# Mutating a helical minibinder against an Arthrobacter YdhG-like protein

The target was a YdhG-like domain-containing protein from Arthrobacter, possibly a single domain of the full protein.

Target sequence: MAENKTQPARTDPAAFLEGVPNASRRRDGQALLALMQEVTGAPPVVWGPSMVGFGRYSYRYASGREGNALAVGFSPRSSALVLYGLTVAPEAAGLLERLGPHRTSVACLYVSSLAKVDMGVLEELIRVGYTHMTTTDFTVPPA

Starting binder, 70 residues: SFRKYLIQRNMQKIAVLLMQVMLPLSDNPKKADKIKAKYEKRLKKHGYGNIPVLKKIIAELQKILEKLHQ

Modelled complex:
Amino acid sequence: MAENKTQPARTDPAAFLEGVPNASRRRDGQALLALMQEVTGAPPVVWGPSMVGFGRYSYRYASGREGNALAVGFSPRSSALVLYGLTVAPEAAGLLERLGPHRTSVACLYVSSLAKVDMGVLEELIRVGYTHMTTTDFTVPPA
Amino acid sequence: SFRKYLIQRNMQKIAVLLMQVMLPLSDNPKKADKIKAKYEKRLKKHGYGNIPVLKKIIAELQKILEKLHQ
């Protein structure tokens, strides 16, 4: 199977987060690093220039080749924290209703600050998201 | 209902595929955002309940990902 371009970077995740210029975003990123590592039990890995991921899931290209991607993670963006893998599990909808201020897209959860959200609900979102992303076979074609 | 189950399964696959687009384009976020916006807009326009459209989007995203890795 050919090597794909979605390989994790060698950047130290803690060092990456220390470099985030905005102090509030940096502290929130550091809090997410600790929380996601604790909940998932997976080592943090930087993906690309700005994504910190935990765990992996497998997927399949149309050709039949397989690859992998981070299971859950986050990116500290200038306007928001972007969180990945937390909106896919069936349990996520009810938890999102209780999270506090946020936006979602199909693939992403956006929060402006961790100070504004229920951290216990966020912990459960991470737990159900990680379990779903790591135990679901995404290589099976949809029905 | 079974139809709602199928919609949920197809939407979960689309969400995962869009996440997969973000990874190979992590060093080209403008291109990643363009692809993400295209398909999210198409979903909003055609409704999340149109299973044939969902399946077509899934197939297109799978081809995009394969091409990105060449």

The target's site combined strand residues, including Y57, Y59, Y61 and Y84, with loop residues such as T6, V88, V106 and P142. The binder met it mainly through helix 1, with helices 2 and 3 also contributing. All structures and binding effects here were computed, and none was measured. Each candidate was compared with the parent sequence, meaning the best design up to that point.

## L23Q

In helix 1, binder L23 rested against target T6, W47, M51, A69 and L70. With glutamine there, the candidate was predicted to bind more tightly and became the parent sequence. Q23 kept most of those neighbours and hydrogen-bonded to the target's L70 backbone, while its own backbone bonded to T6. An amide probably suited a pocket offering polar backbone atoms among its nonpolar groups.

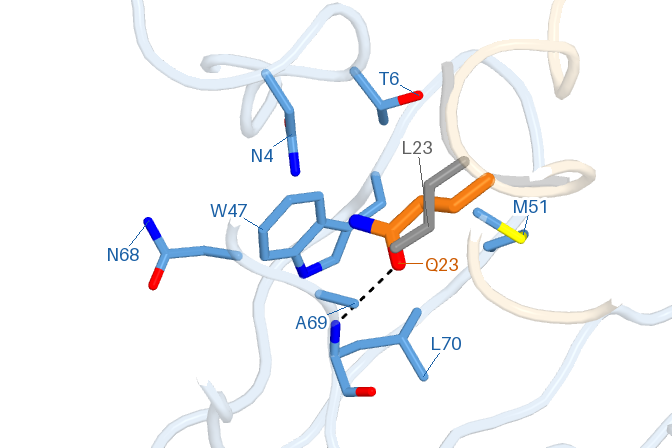
L23Q near target W47, M51 and L70, with the old side chain gray, the new one orange and target residues blue. Only one of the repeated predictions is pictured each time, with dashes for its possible hydrogen bonds; the description keeps to bonds found in a majority of the models.

## M11A and E66K

Binder M11 in helix 1 touched target V106, while E66 in helix 3 contacted target Y61 and hydrogen-bonded to S63. The double mutant was far less likely to bind, by the model, and could not be placed reliably. Lost nonpolar bulk or a positive charge near target R65 could have been responsible.

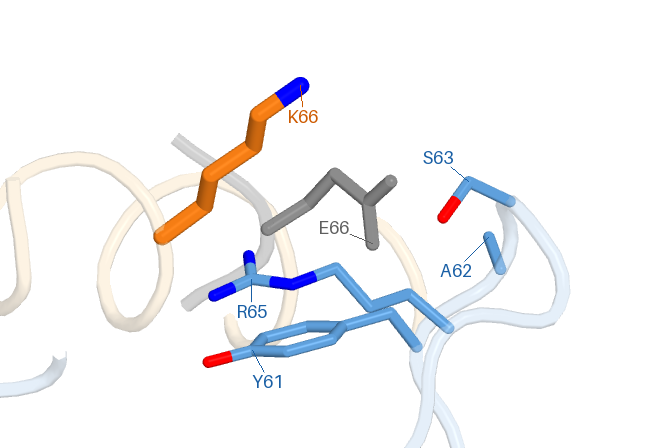
E66K beside target Y61, S63 and R65.

## Q20M and M22L

Both mutations lay in helix 1, where Q20 hydrogen-bonded to target Y57 and leaned on Y59, and M22 grazed target A107 and C108. The pair was inferior by the score, and its binding mode was uncertain. Methionine could not reproduce glutamine's hydrogen bond, a plausible cost, although M22L may also have mattered.

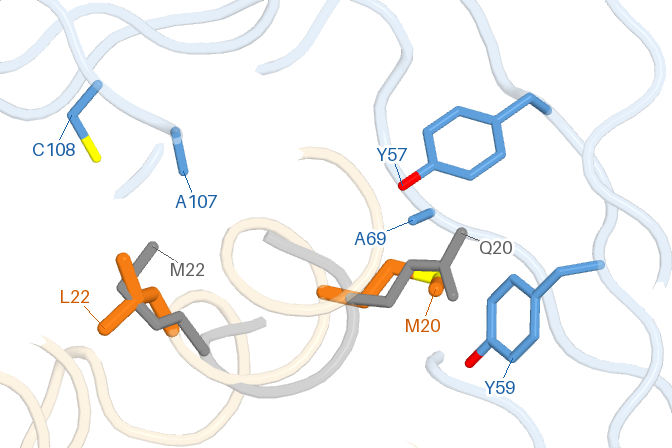
Q20M and M22L near target Y57, Y59, A107 and C108.

## M22D

Here the same lightly engaged methionine became aspartate. The modelled interaction got stronger, and M22D was carried forward. D22 formed a salt bridge with target R77 and a hydrogen bond with Y84. The likely explanation was that a carboxylate could use two polar partners that methionine had left unused.

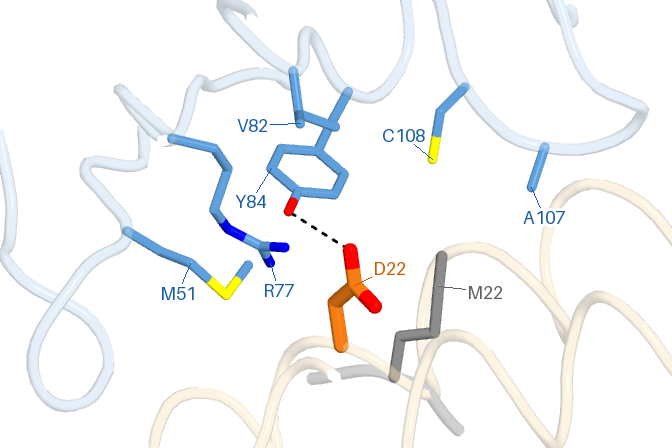
M22D with target R77 and Y84.

## Q12Y and S26H

Binder Q12 in helix 1 contacted target V88 and hydrogen-bonded to its backbone, and S26, in the following loop, touched target P49. This candidate was predicted to bind much worse, with no trustworthy model of the complex. Either ring might have crowded its surroundings, but their effects could not be separated.

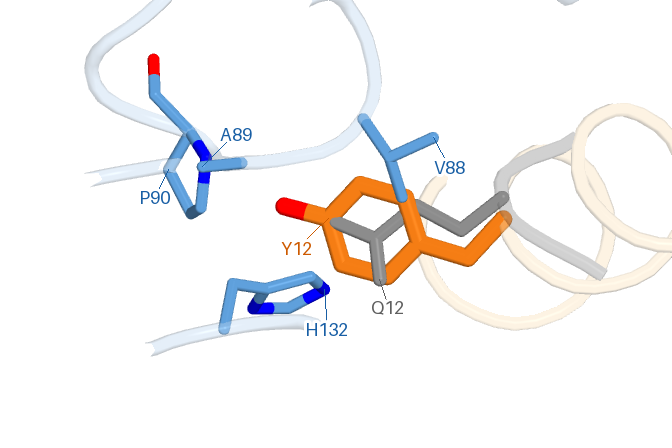
Q12Y near target V88, P90 and H132.

## K36E and Q62R

K36 in helix 2 brushed target C108 and Y110, and Q62 in helix 3 lay against target A62. Mutating both gave a design far inferior by the score. The model found no dependable placement, so contacts could not show whether the charge reversal, the added arginine or both were at fault.

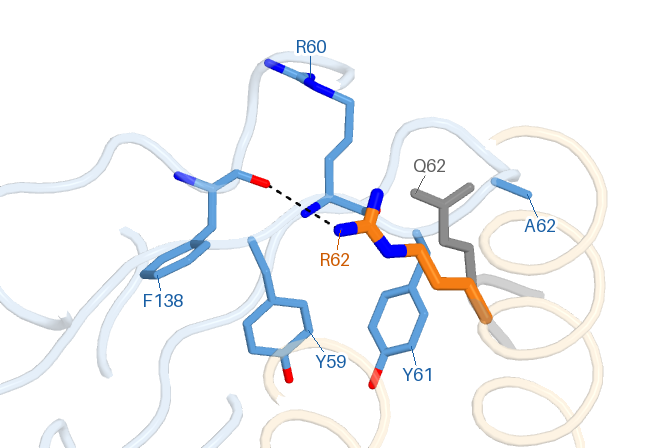
Q62R near target R60, Y61 and A62.

## P24V and H69Q

P24 in helix 1 had no consistent target partner, while H69 in helix 3 hydrogen-bonded to target Y59 and touched Y61. The candidate was predicted to bind much more tightly, and both mutations entered the parent sequence.

V24 now contacted target K5. Q69 lay against target N4 and R65 and hydrogen-bonded to Y59, Y61 and the K5 backbone, while binder Q20 gained a bond to Y61. Engaging the target's N-terminal segment may have helped, as may replacing a proline, which lacks the backbone NH used in helical hydrogen bonding. Neither mutation was tested alone.

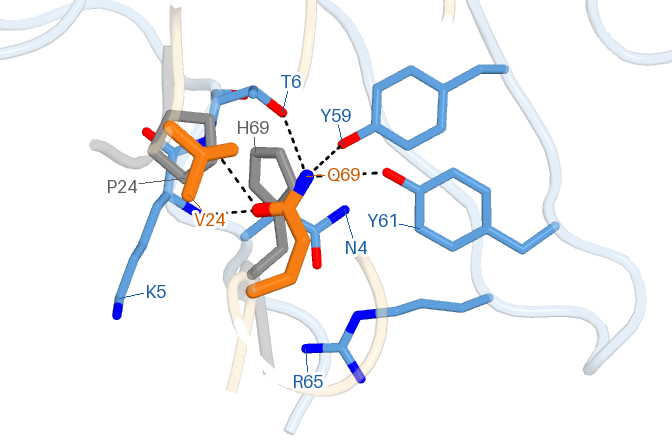
H69Q and P24V with target N4, K5, Y59 and Y61.

## Q8Y

Binder Q8 in helix 1 only skimmed target P90. Tyrosine made the modelled interaction weaker. Its ring made little contact with target P90 and H132, and hydrogen bonds from binder N10 to the target's A143 backbone and from binder Q20 to Y61 disappeared. The added bulk may have shifted the helix without providing useful packing.

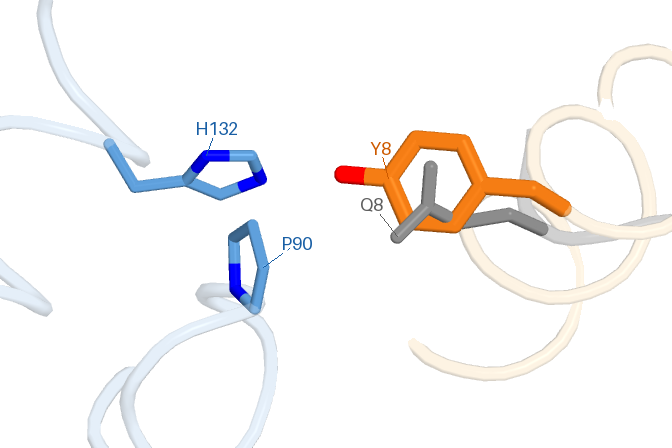
Q8Y near target P90 and H132.

## Q12V

In the current parent sequence, Q12 rested on target V88. The valine candidate was predicted to bind more weakly. V12 scarcely reached target V88 and F138, and binder Q20 again lost its bond to target Y61. A short, branched side chain was probably less able to span this gap.

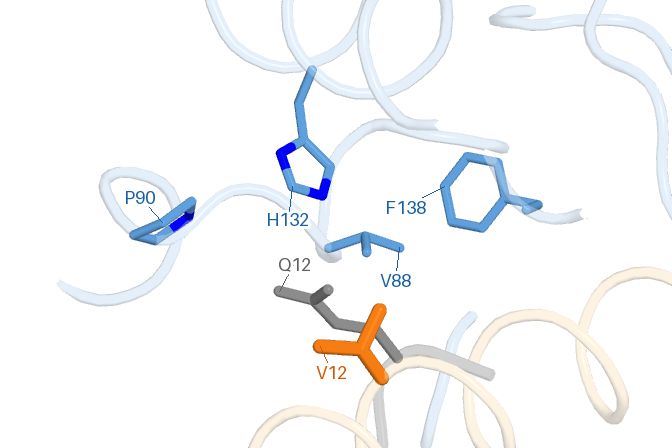
Q12V near target V88 and F138.

## Q12E

Next, the glutamine touching target V88 became glutamate. Predicted binding was essentially unchanged, so the parent sequence stayed. E12 preserved the V88 contact and added a hydrogen bond to target H132. Matching glutamine's length apparently sufficed, and the cost of stripping water from a charged group may have offset the new bond.

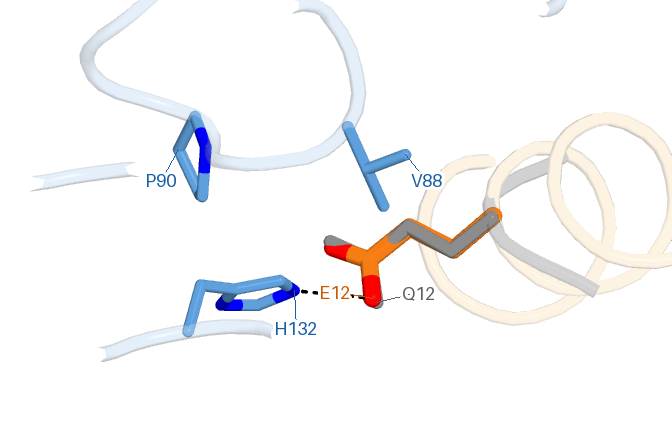
Q12E with target V88 and H132.

## Q69M

Binder Q69 hydrogen-bonded to target K5, Y59 and Y61 and touched N4 and R65. Methionine was about level by the score and was not adopted. M69 lay against target Y61 and R65 without those bonds, and binder E66 lost its salt bridge to R65. Nonpolar contact may have compensated, suggesting that Q69's hydrogen bonds were dispensable.

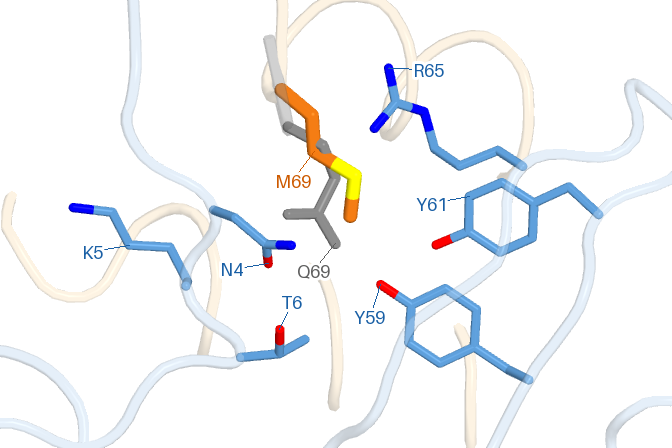
Q69M among target Y59, Y61 and R65.

## L17I and V24Y

In helix 1, L17 touched target Y61 and V24 touched target K5. With both mutated, the modelled interaction got much weaker. Y24 hydrogen-bonded to target N4 and contacted K5 and T6, but I17 had no lasting partner. Binder N10, Q20 and K55 lost hydrogen bonds to target A143, Y61 and P142, respectively. Either isoleucine's different branching or tyrosine's bulk could have unsettled the interface.

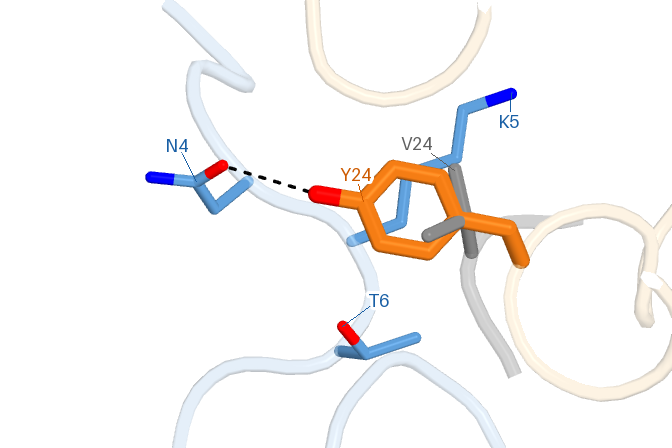
V24Y beside target N4, K5 and T6.

## Q12E and Q69R

This candidate altered both binder Q12, next to target V88, and Q69, bonded to target K5, Y59 and Y61. It was about as likely to bind as the parent sequence, by the model, and was set aside. E12 again bonded to target H132, while R69 kept the tyrosine bonds but lost the one to K5. Both positions seemed to tolerate more than one long side chain.

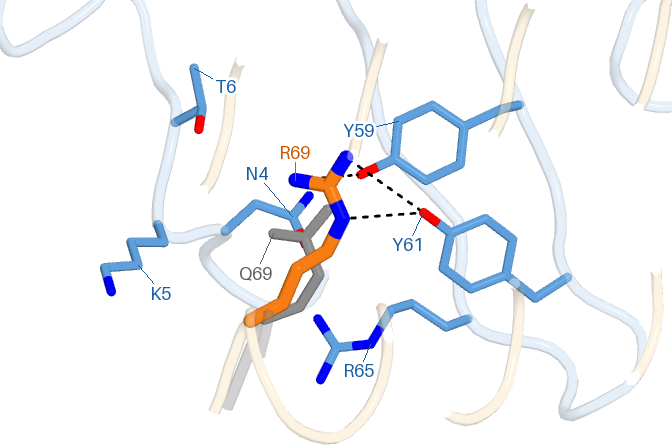
Q69R with target Y59, Y61 and R65.

## K13R

K13 in helix 1 hydrogen-bonded to the backbone of target F138 and touched P142. Arginine left predicted binding about the same and was not retained. R13 contacted both residues but bonded to the target's V140 backbone instead. One long, positive hydrogen-bond donor probably stood in for another.

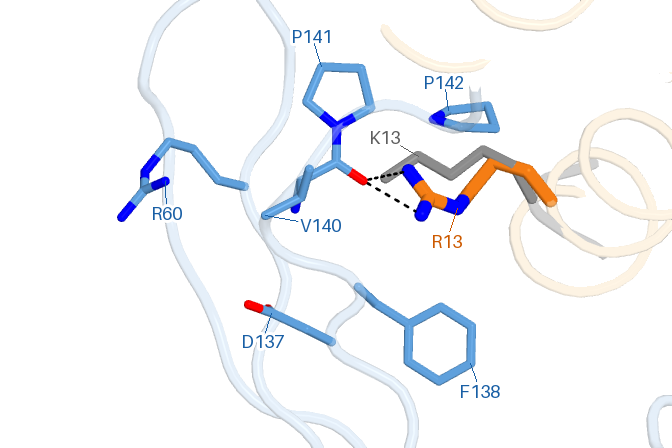
K13R near target F138, V140 and P142.

## Q12E and K13R

These mutations were then combined, replacing the binder residues that contacted target V88 (Q12) and target F138 and P142 (K13). The modelled interaction hardly changed, and the parent sequence remained. E12 bonded to target H132 and R13 to the V140 backbone, as each had separately. The two neutral changes showed no sign of reinforcing each other.

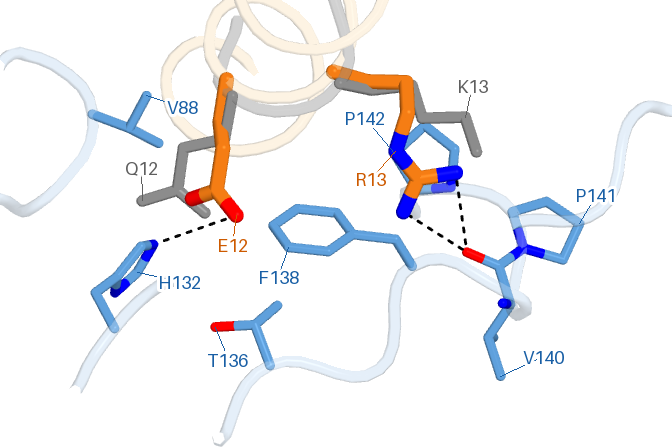
K13R and Q12E with target V88, H132, F138 and V140.

## L18M and Q62R

L18 in helix 1 sat against target V106, while Q62 in helix 3 touched target Y61 and hydrogen-bonded to the A62 backbone. The candidate was predicted to bind far worse. M18 still met V106, but R62 contacted target V140 in place of Y61 and A62, and binder L6 and N10 lost their hold on the target's C-terminus. Arginine was the likelier cause, having appeared in another steep decline, but it was never tested alone.

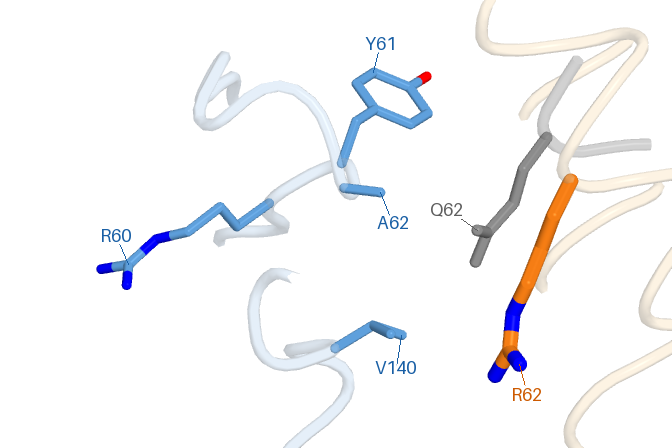
Q62R near target Y61, A62 and V140.

## The resulting design

The best design carried M22D, L23Q, P24V and H69Q. It was predicted to bind far better than the starting binder, and its interface was modelled with confidence.

Final sequence: SFRKYLIQRNMQKIAVLLMQVDQVLSDNPKKADKIKAKYEKRLKKHGYGNIPVLKKIIAELQKILEKLQQ

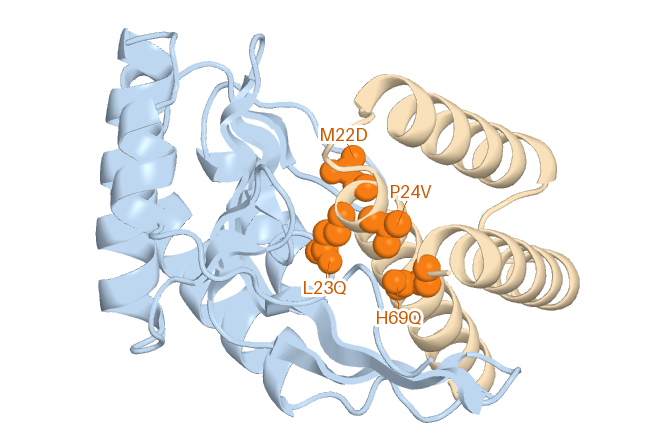
The whole final complex, with the target pale blue, the binder pale orange and side chains that differ from the start as orange spheres.

## What this target wants from a binder

The predictions favored a nonpolar face on helix 1, with binder A15 and L18 on target V106, V16 on Y57 and F138, L17 on Y61, and M19 on Y84 and M133. Beside it they favored well-placed polar groups: aspartate at binder position 22 for target R77 and Y84, and glutamine at 23 near target M51 and L70. Binder Q20 bridged target Y57 and Y61, and several candidates with weaker predicted binding lost its Y61 bond.

Valine at binder position 24 and glutamine at 69 were favored as a pair, although methionine or arginine also served at 69. Position 12 accepted glutamine or glutamate, and 13 accepted lysine or arginine. Binder N10 and K55 held the target's C-terminus, K36 and E40 engaged target Y110 and V106, and Q62, L65 and E66 gathered around target Y61.

The predictions argued against tyrosine at binder position 8 and valine at 12. They also disfavored the tested pairs containing Q12Y, Q20M, V24Y, Q62R or E66K, without isolating the responsible mutation. An extra hydrogen bond did not by itself ensure tighter predicted binding.